The target is a TIP41-like protein from Strongyloidea, possibly a single domain of it. Its binding site combines an exposed loop, nearby helices, and strands bearing aromatic and arginine side chains. All structures and binding outcomes here come from computational prediction, not from measurement.

Target sequence: MREPGRNASEILAHARRSARKQDEFYRGGFHFIAVWDHILESQCAHVTNAGGDADTECSRCLFERSLSLPELPEMVFPKNTLTIDFTQFPGCSINFNALDALEMVSDNTLPEVQVAPSSVWQESRQGITNKMAHPFDWTFTSRYAGSVHGCTIESSDETIDLERLKRQEPIGFYAQVTLYEDELADHGTAQMSVRLRVMPDFFFVLMRFYLRIDRVLVRVCDTRLLGDNGKDYMIREWSLREAKVADLEHLPPEVLLDGNQVWESLPIVEVRNEKIKPIIS

Starting minibinder, 91 residues: MRKLTDEEKEFLIDSLADHPDDAEKAREFFDANPDIEISGLSFSVFDFSDARLVSADDEGITFKVFDYDIGVDMYLTIKSDGEVYLAGVDD

Predicted complex (target, then binder):
Amino acid sequence: MREPGRNASEILAHARRSARKQDEFYRGGFHFIAVWDHILESQCAHVTNAGGDADTECSRCLFERSLSLPELPEMVFPKNTLTIDFTQFPGCSINFNALDALEMVSDNTLPEVQVAPSSVWQESRQGITNKMAHPFDWTFTSRYAGSVHGCTIESSDETIDLERLKRQEPIGFYAQVTLYEDELADHGTAQMSVRLRVMPDFFFVLMRFYLRIDRVLVRVCDTRLLGDNGKDYMIREWSLREAKVADLEHLPPEVLLDGNQVWESLPIVEVRNEKIKPIIS
Amino acid sequence: MRKLTDEEKEFLIDSLADHPDDAEKAREFFDANPDIEISGLSFSVFDFSDARLVSADDEGITFKVFDYDIGVDMYLTIKSDGEVYLAGVDD
């Protein structure tokens, strides 16, 4: 049986042992950059004269000052990123990062959380529930779909054809980064991560937010992004899927523990289809 | 590119444990390719709980696994030169 948070524990151990890593790849008019770095430190790391002045803000201070959350997730990777640039249009890109993802936890456009935090979660967060800005803050659910720069975003009827991923093709580049995770005091999980595949003629990104409140609720927010070789736009599809665990009792228990397996069984609550295109003058 | 770790090799072999002949073929492949380097693929993207060996030979090893990104079974091939391929089960 897969334990809750196992993948996050493995990622955390790796991140703590690793020096900062970066990898990059060029294909089809796109430049792909993945960065991995250590978990957000539990204490402020003030730096004086170490390549900066006393006003240089550490990641913990930046996150605490910038976010209206009563508490951060247990695991935040403040410098993990995935970036996709249009090589022919400097300044046009999409970036996936934890700060921007967590800023959108406070966005009040999310559906209201249909369940209260468990008593175990409330006890682990002593008094902090009285400070929650919105009902969903404790779940860390985020509507984040990537940070777009230098591009227009328009509604579109064009969709991503997942049958393209079934074609026999070499994978030229692959990257996976975790943005944040919380184990809800061992009674669930909230996790956001992003994955990239680059094939000869296109790339595909899946960013997934997965929430499980044990025995109560399962939620998946997916952002899918696809760019074709030689095209000057990307297709973005965002979806919110959600169900009460009581409505999923027909599934094997291990499926409920894994957002990658359960997502297709969850009813769609909302979808958006968009086109991301460089601003050309 | 990264070196495929001994832990990853044992994970892949152990995924075939219900089929001992297939697990042995997979072990032979990885023993013949001790320094194999692959793209930065994470095997956690796939569900190996019902994995099957499709083939293992001098050119590569192919598993049938569940692809979590698109929700279908896929062929995952690791070539001897480290190139990784995905293909749909029904072509």

The binder's fourth strand runs along the target loop, with Val84, Leu86 and Gly88 making backbone hydrogen bonds to target Ile171, Glu169 and Lys166, respectively. Binder Asp67 and Asp69 pair with target arginines, while a binder loop containing Leu41 and Val45 covers target Tyr174. Every change is made in the binder, and each variant is compared with the incumbent, the best design up to that point.

With p.Phe46Tyr, predicted affinity is about the same. This loop phenylalanine only grazes target Arg197, and tyrosine is similarly peripheral, brushing target Ile171 and Arg197. Elsewhere, binder Ser39 gains a hydrogen bond to the backbone of target Ile171 as binder Leu41 loses its packing against target Tyr174. The starting design remains the incumbent.

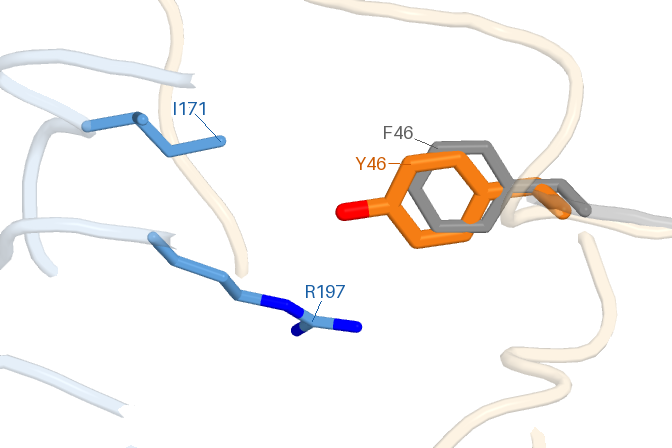
The p.Phe46Tyr change, with the old side chain gray, the new one orange, and target Ile171 and Arg197 blue. In every panel, a dashed line is a polar contact in that particular model; the text counts only contacts that most of the models share.

The change p.Asp69Tyr lowers predicted affinity. From its loop, the aspartate forms salt bridges with target Arg195 and Arg197 and rests against target Leu206. The tyrosine cannot be placed reliably, but losing a compact negative charge between two arginines is a likely cause. Asp69 stays.

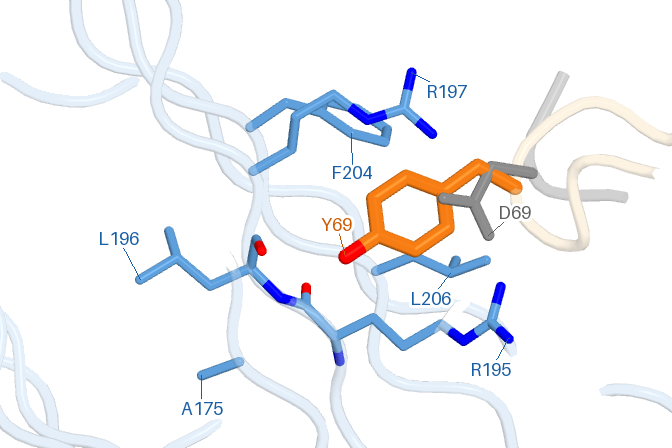
The p.Asp69Tyr change near target Arg195, Arg197, Phe204 and Leu206.

For p.Ser44Leu, predicted affinity is higher. The loop serine lightly touches target Gln176 and Asn260, whereas leucine has no consistent partner, and the binder shifts on the target. Direct contacts do not explain the gain. This variant becomes the incumbent.

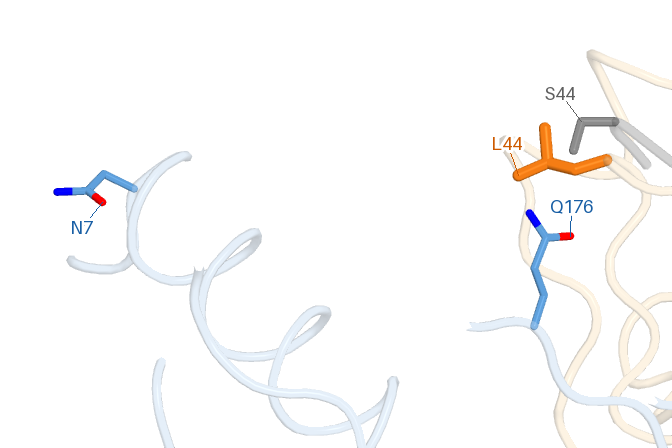
The p.Ser44Leu change with target Asn7 and Gln176.

A variant carrying p.Tyr85Trp has much higher predicted affinity. At this fourth-strand position, both aromatic residues lie against target Gln168, Glu169 and Pro170. Since the partners are the same, the larger indole probably covers that stretch more fully, and proline rings are generally good partners for aromatic faces. Trp85 is carried forward.

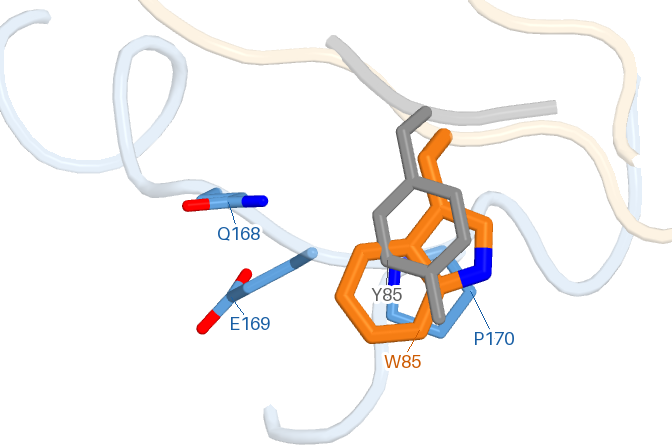
The p.Tyr85Trp change beside target Gln168, Glu169 and Pro170.

Introducing p.Gly40Asn leaves predicted affinity essentially unchanged. The loop glycine skims target Tyr174, and asparagine settles against target Phe173. The added contact brings no evident benefit, so the incumbent stands.

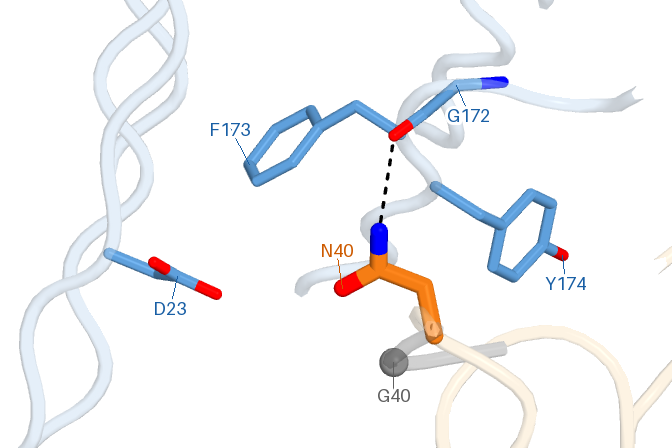
The p.Gly40Asn change with target Gly172, Phe173 and Tyr174.

Together, p.Phe11Tyr and p.Asp14Glu make little difference to predicted affinity. Both sit in the binder's first helix. Position 11 trades a glancing contact with target Arg2 for packing against target Ala8 and Leu12, away from the main site, while neither acid at position 14 holds a contact. Neither change is kept.

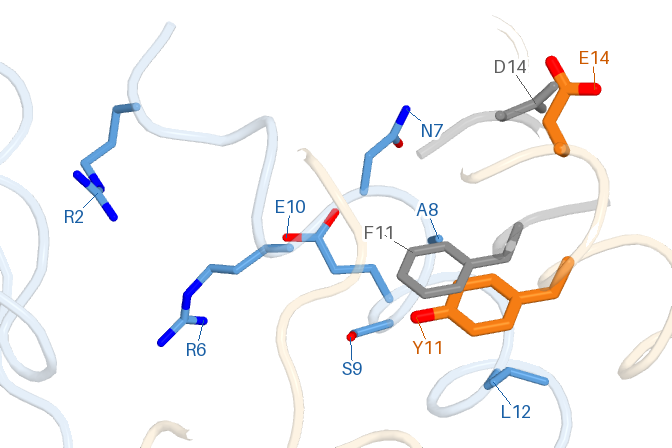
The p.Phe11Tyr and p.Asp14Glu changes with target Arg2, Ala8 and Leu12.

On its own, p.Asp14Glu gives predicted affinity similar to the incumbent's. The longer side chain keeps its charge and still finds no lasting partner on the target. Aspartate is retained.

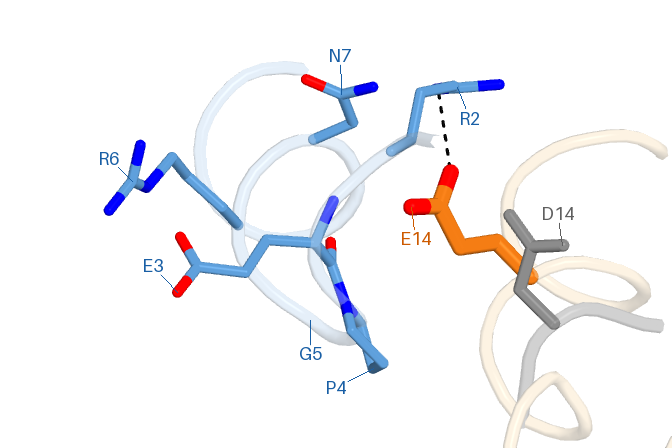
The p.Asp14Glu change with target residues Arg2 through Asn7.

With p.Ala87Ile, predicted affinity is much lower. Alanine lies against target Gln168, between two fourth-strand residues that bond to the target backbone. No dependable placement emerges for isoleucine; its branched bulk may keep the two backbones from approaching closely. The change is dropped.

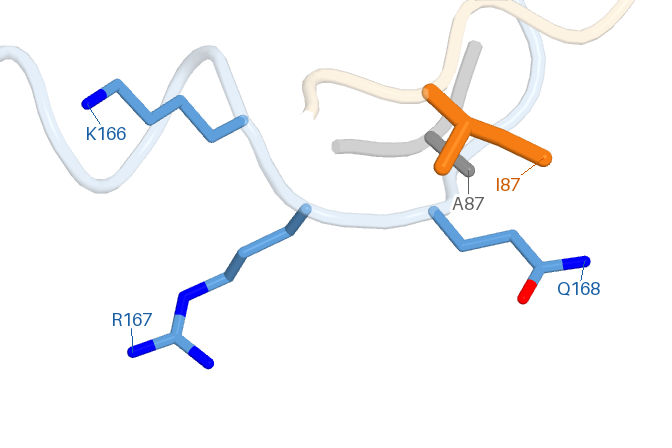
The p.Ala87Ile change beside target Lys166, Arg167 and Gln168.

The change p.Gly71Lys sharply lowers predicted affinity. Glycine, in the third strand, is just within reach of target Trp263 and Glu264. Lysine leans on target Gln261 and hydrogen-bonds to its backbone, but binder Met74 loses contact with target Lys166. Accommodating a long side chain here may disturb neighbouring packing by more than the new bond repays. Gly71 stays.

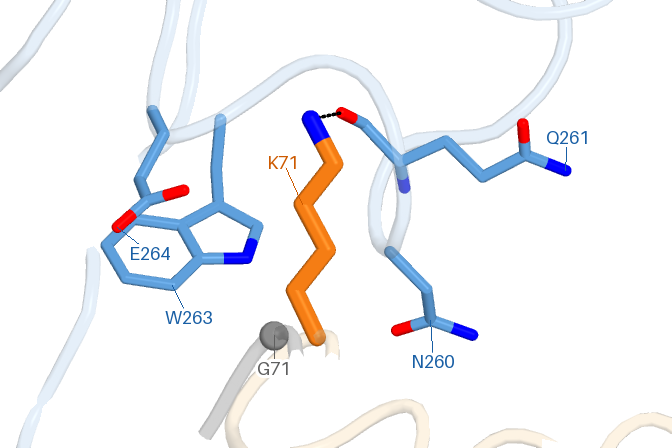
The p.Gly71Lys change with target Asn260, Gln261, Trp263 and Glu264.

For p.Ala87Ser, predicted affinity holds roughly level. Serine meets target Gln168 as alanine does. Taken with the isoleucine result, this suggests that size matters more than polarity at this strand position. The incumbent keeps alanine.

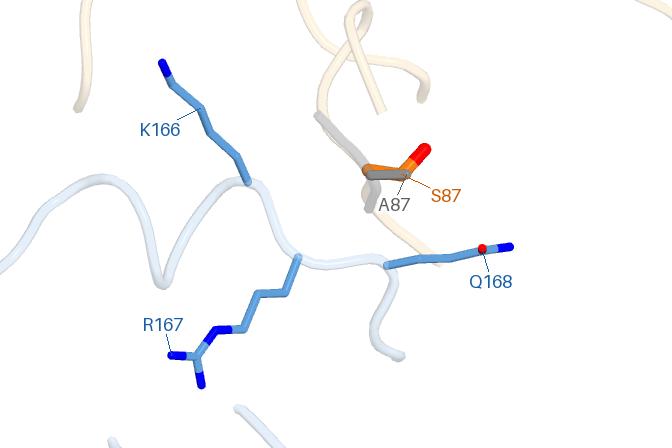
The p.Ala87Ser change beside target Lys166, Arg167 and Gln168.

Combining p.Ser39Val and p.Phe66Lys yields higher predicted affinity. At loop position 39, serine's faint contact with target Ile171 becomes nonpolar packing by valine. In the second strand, a phenylalanine that hardly reaches target Asn260 gives way to a lysine that forms a salt bridge with target Glu264. Binder Leu44 also picks up target Leu12. Both new side chains suit their partners, but neither is tested alone, so the credit cannot be divided. Both enter the incumbent.

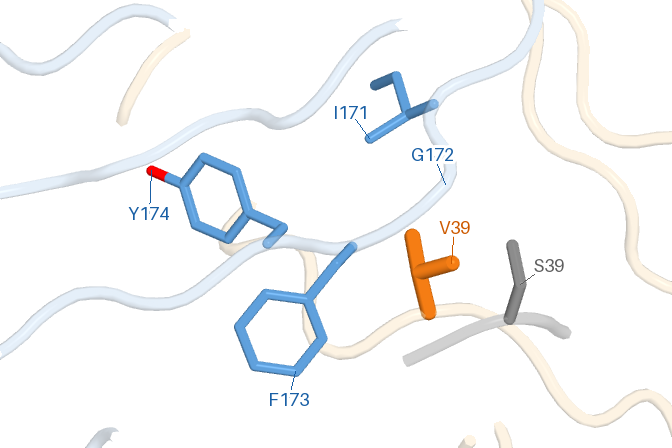
The p.Ser39Val change with target residues Ile171 through Tyr174.

Pairing p.Trp85Tyr with p.Gly88Ala makes predicted affinity far lower. On the fourth strand, tyrosine keeps target Glu169 and Pro170 but loses Gln168. Alanine preserves the backbone bond to target Lys166 and adds packing there, while binder Met74 loses that same partner. New contacts from binder Asp69 to target Leu206 and binder Glu83 to target Pro170 do not compensate. Given the earlier result at position 85, removing tryptophan probably contributes; alanine's own effect is unknown. Both changes are discarded.

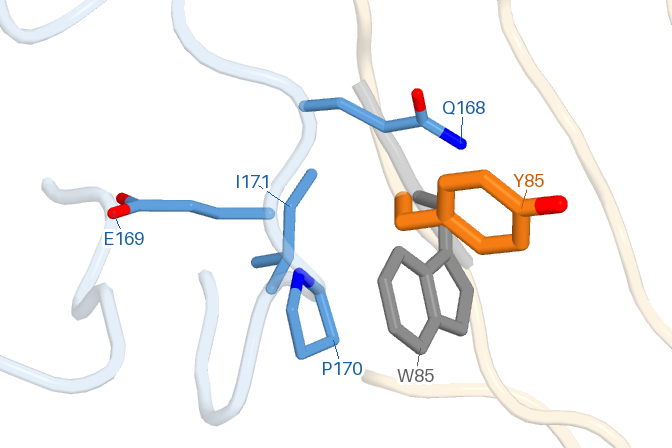
The p.Trp85Tyr change with target residues Gln168 through Ile171.

A variant carrying p.Val84Trp has much lower predicted affinity. Valine holds one end of the fourth-strand pairing through its backbone bond to target Ile171. The tryptophan's position is uncertain, though a ring so large could plausibly crowd the pairing apart. Val84 remains.

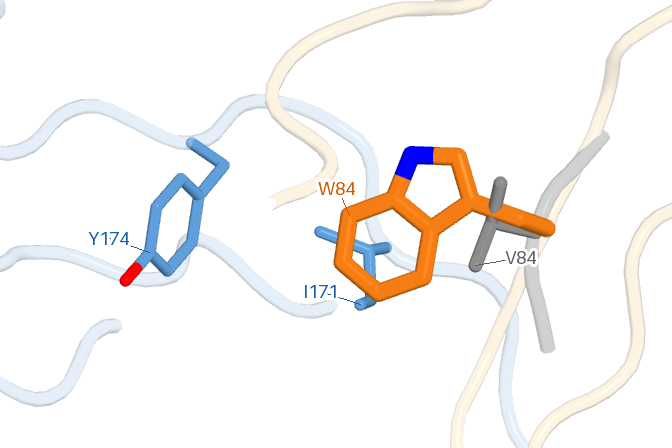
The p.Val84Trp variant laid onto the incumbent's pose, with target Ile171 and Tyr174.

Made in the present incumbent, p.Gly40Asn gives higher predicted affinity. Glycine brushes target Tyr174, and asparagine makes only marginal contact with target Trp36 and Tyr174, which does not account for the gain. The same change is neutral in the design lacking Val39 and Lys66, so its effect may depend on context, perhaps on how the adjacent valine shapes the loop. Asn40 is adopted.

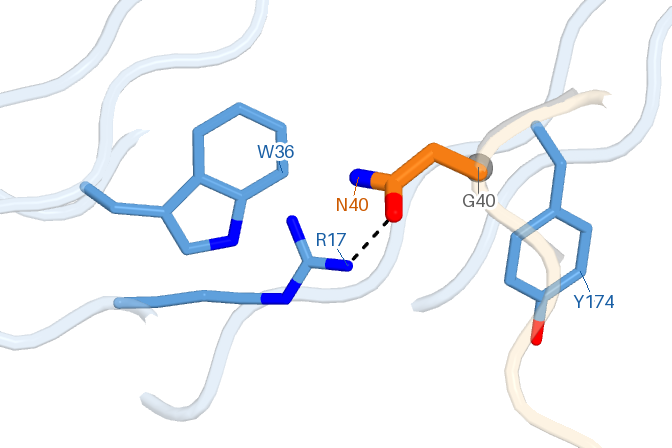
The p.Gly40Asn change with target Arg17, Trp36 and Tyr174.

With p.Met74Lys, predicted affinity falls steeply. The third-strand methionine lies against target Lys166. Lysine keeps that contact and adds a hydrogen bond to the backbone of target Leu165, but brings its positive charge close to target Arg197. Repulsion likely outweighs both this bond and the contacts gained elsewhere with target Phe173, Tyr174 and Asp258. Met74 stays.

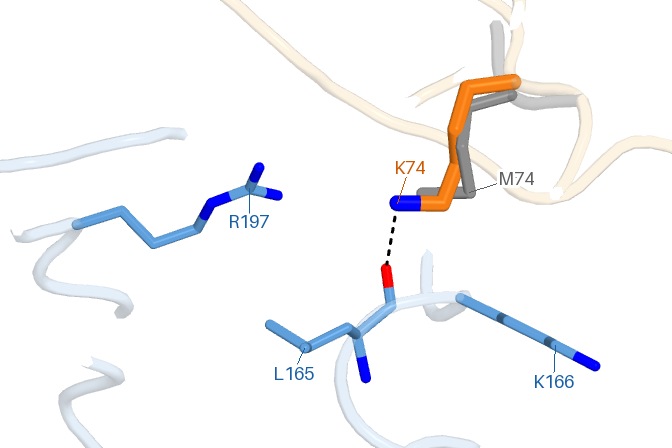
The p.Met74Lys change with target Leu165, Lys166 and Arg197.

The change p.Leu44Val leaves predicted affinity about where it is. In this incumbent, the loop leucine skirts target Ser9, Glu10 and Asn260, and valine keeps only the light touch on Asn260. Either aliphatic residue appears to serve at this loosely engaged position, and leucine is retained.

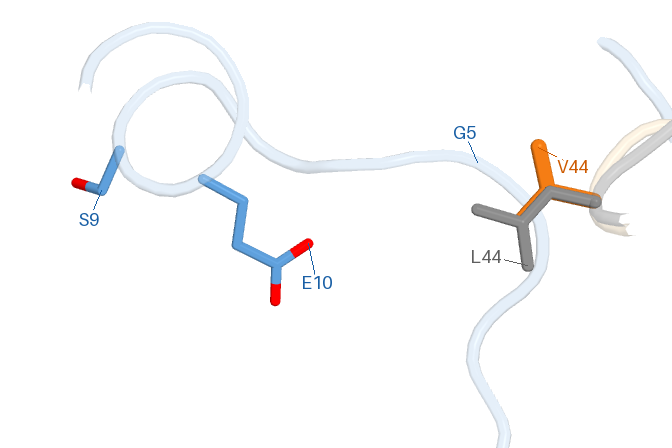
The p.Leu44Val change with target Gly5, Ser9 and Glu10.

The best design overall carries p.Ser39Val, p.Gly40Asn, p.Ser44Leu, p.Phe66Lys and p.Tyr85Trp. Its predicted affinity is much higher than that of the start, and its interface is modelled with confidence.

Final sequence: MRKLTDEEKEFLIDSLADHPDDAEKAREFFDANPDIEIVNLSFLVFDFSDARLVSADDEGITFKVKDYDIGVDMYLTIKSDGEVWLAGVDD

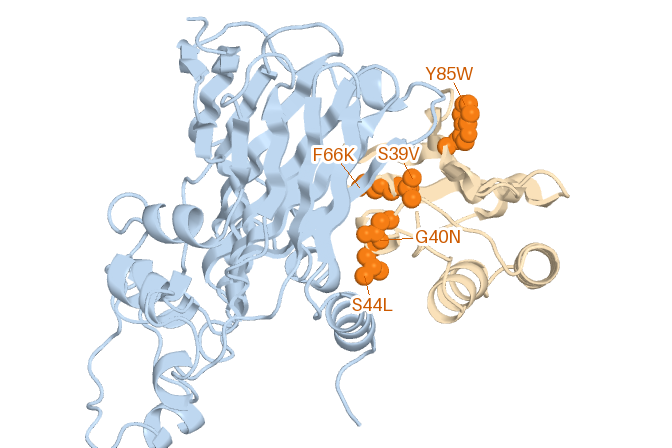
The whole final complex, with the target pale blue, the binder pale orange, and side chains that differ from the start as orange spheres.

The predictions favor a binder whose fourth strand bonds to the target backbone through positions 84, 86 and 88, with tryptophan at 85 spread over target Gln168 to Pro170 and a small residue, alanine or serine, at 87. Binder Asp67 and Asp69 supply negative charge to the patch formed by target Arg195 and Arg197, with uncharged Met74 nearby. Binder Tyr68 against target Asn260 and Gln261, Ile70 against target Leu162 and Leu165, and Leu41 and Val45 against target Tyr174 complete the modelled interface, though none of these is varied.

At the edges, the predictions favor binder Val39 and Lys66 as a pair, facing target Ile171 and Glu264, along with an aliphatic residue at 44 and, in that background, asparagine at 40. They disfavor tyrosine in place of the acid at 69, added bulk at 84 or 87, and lysine at 71 or 74, even where it makes a new hydrogen bond.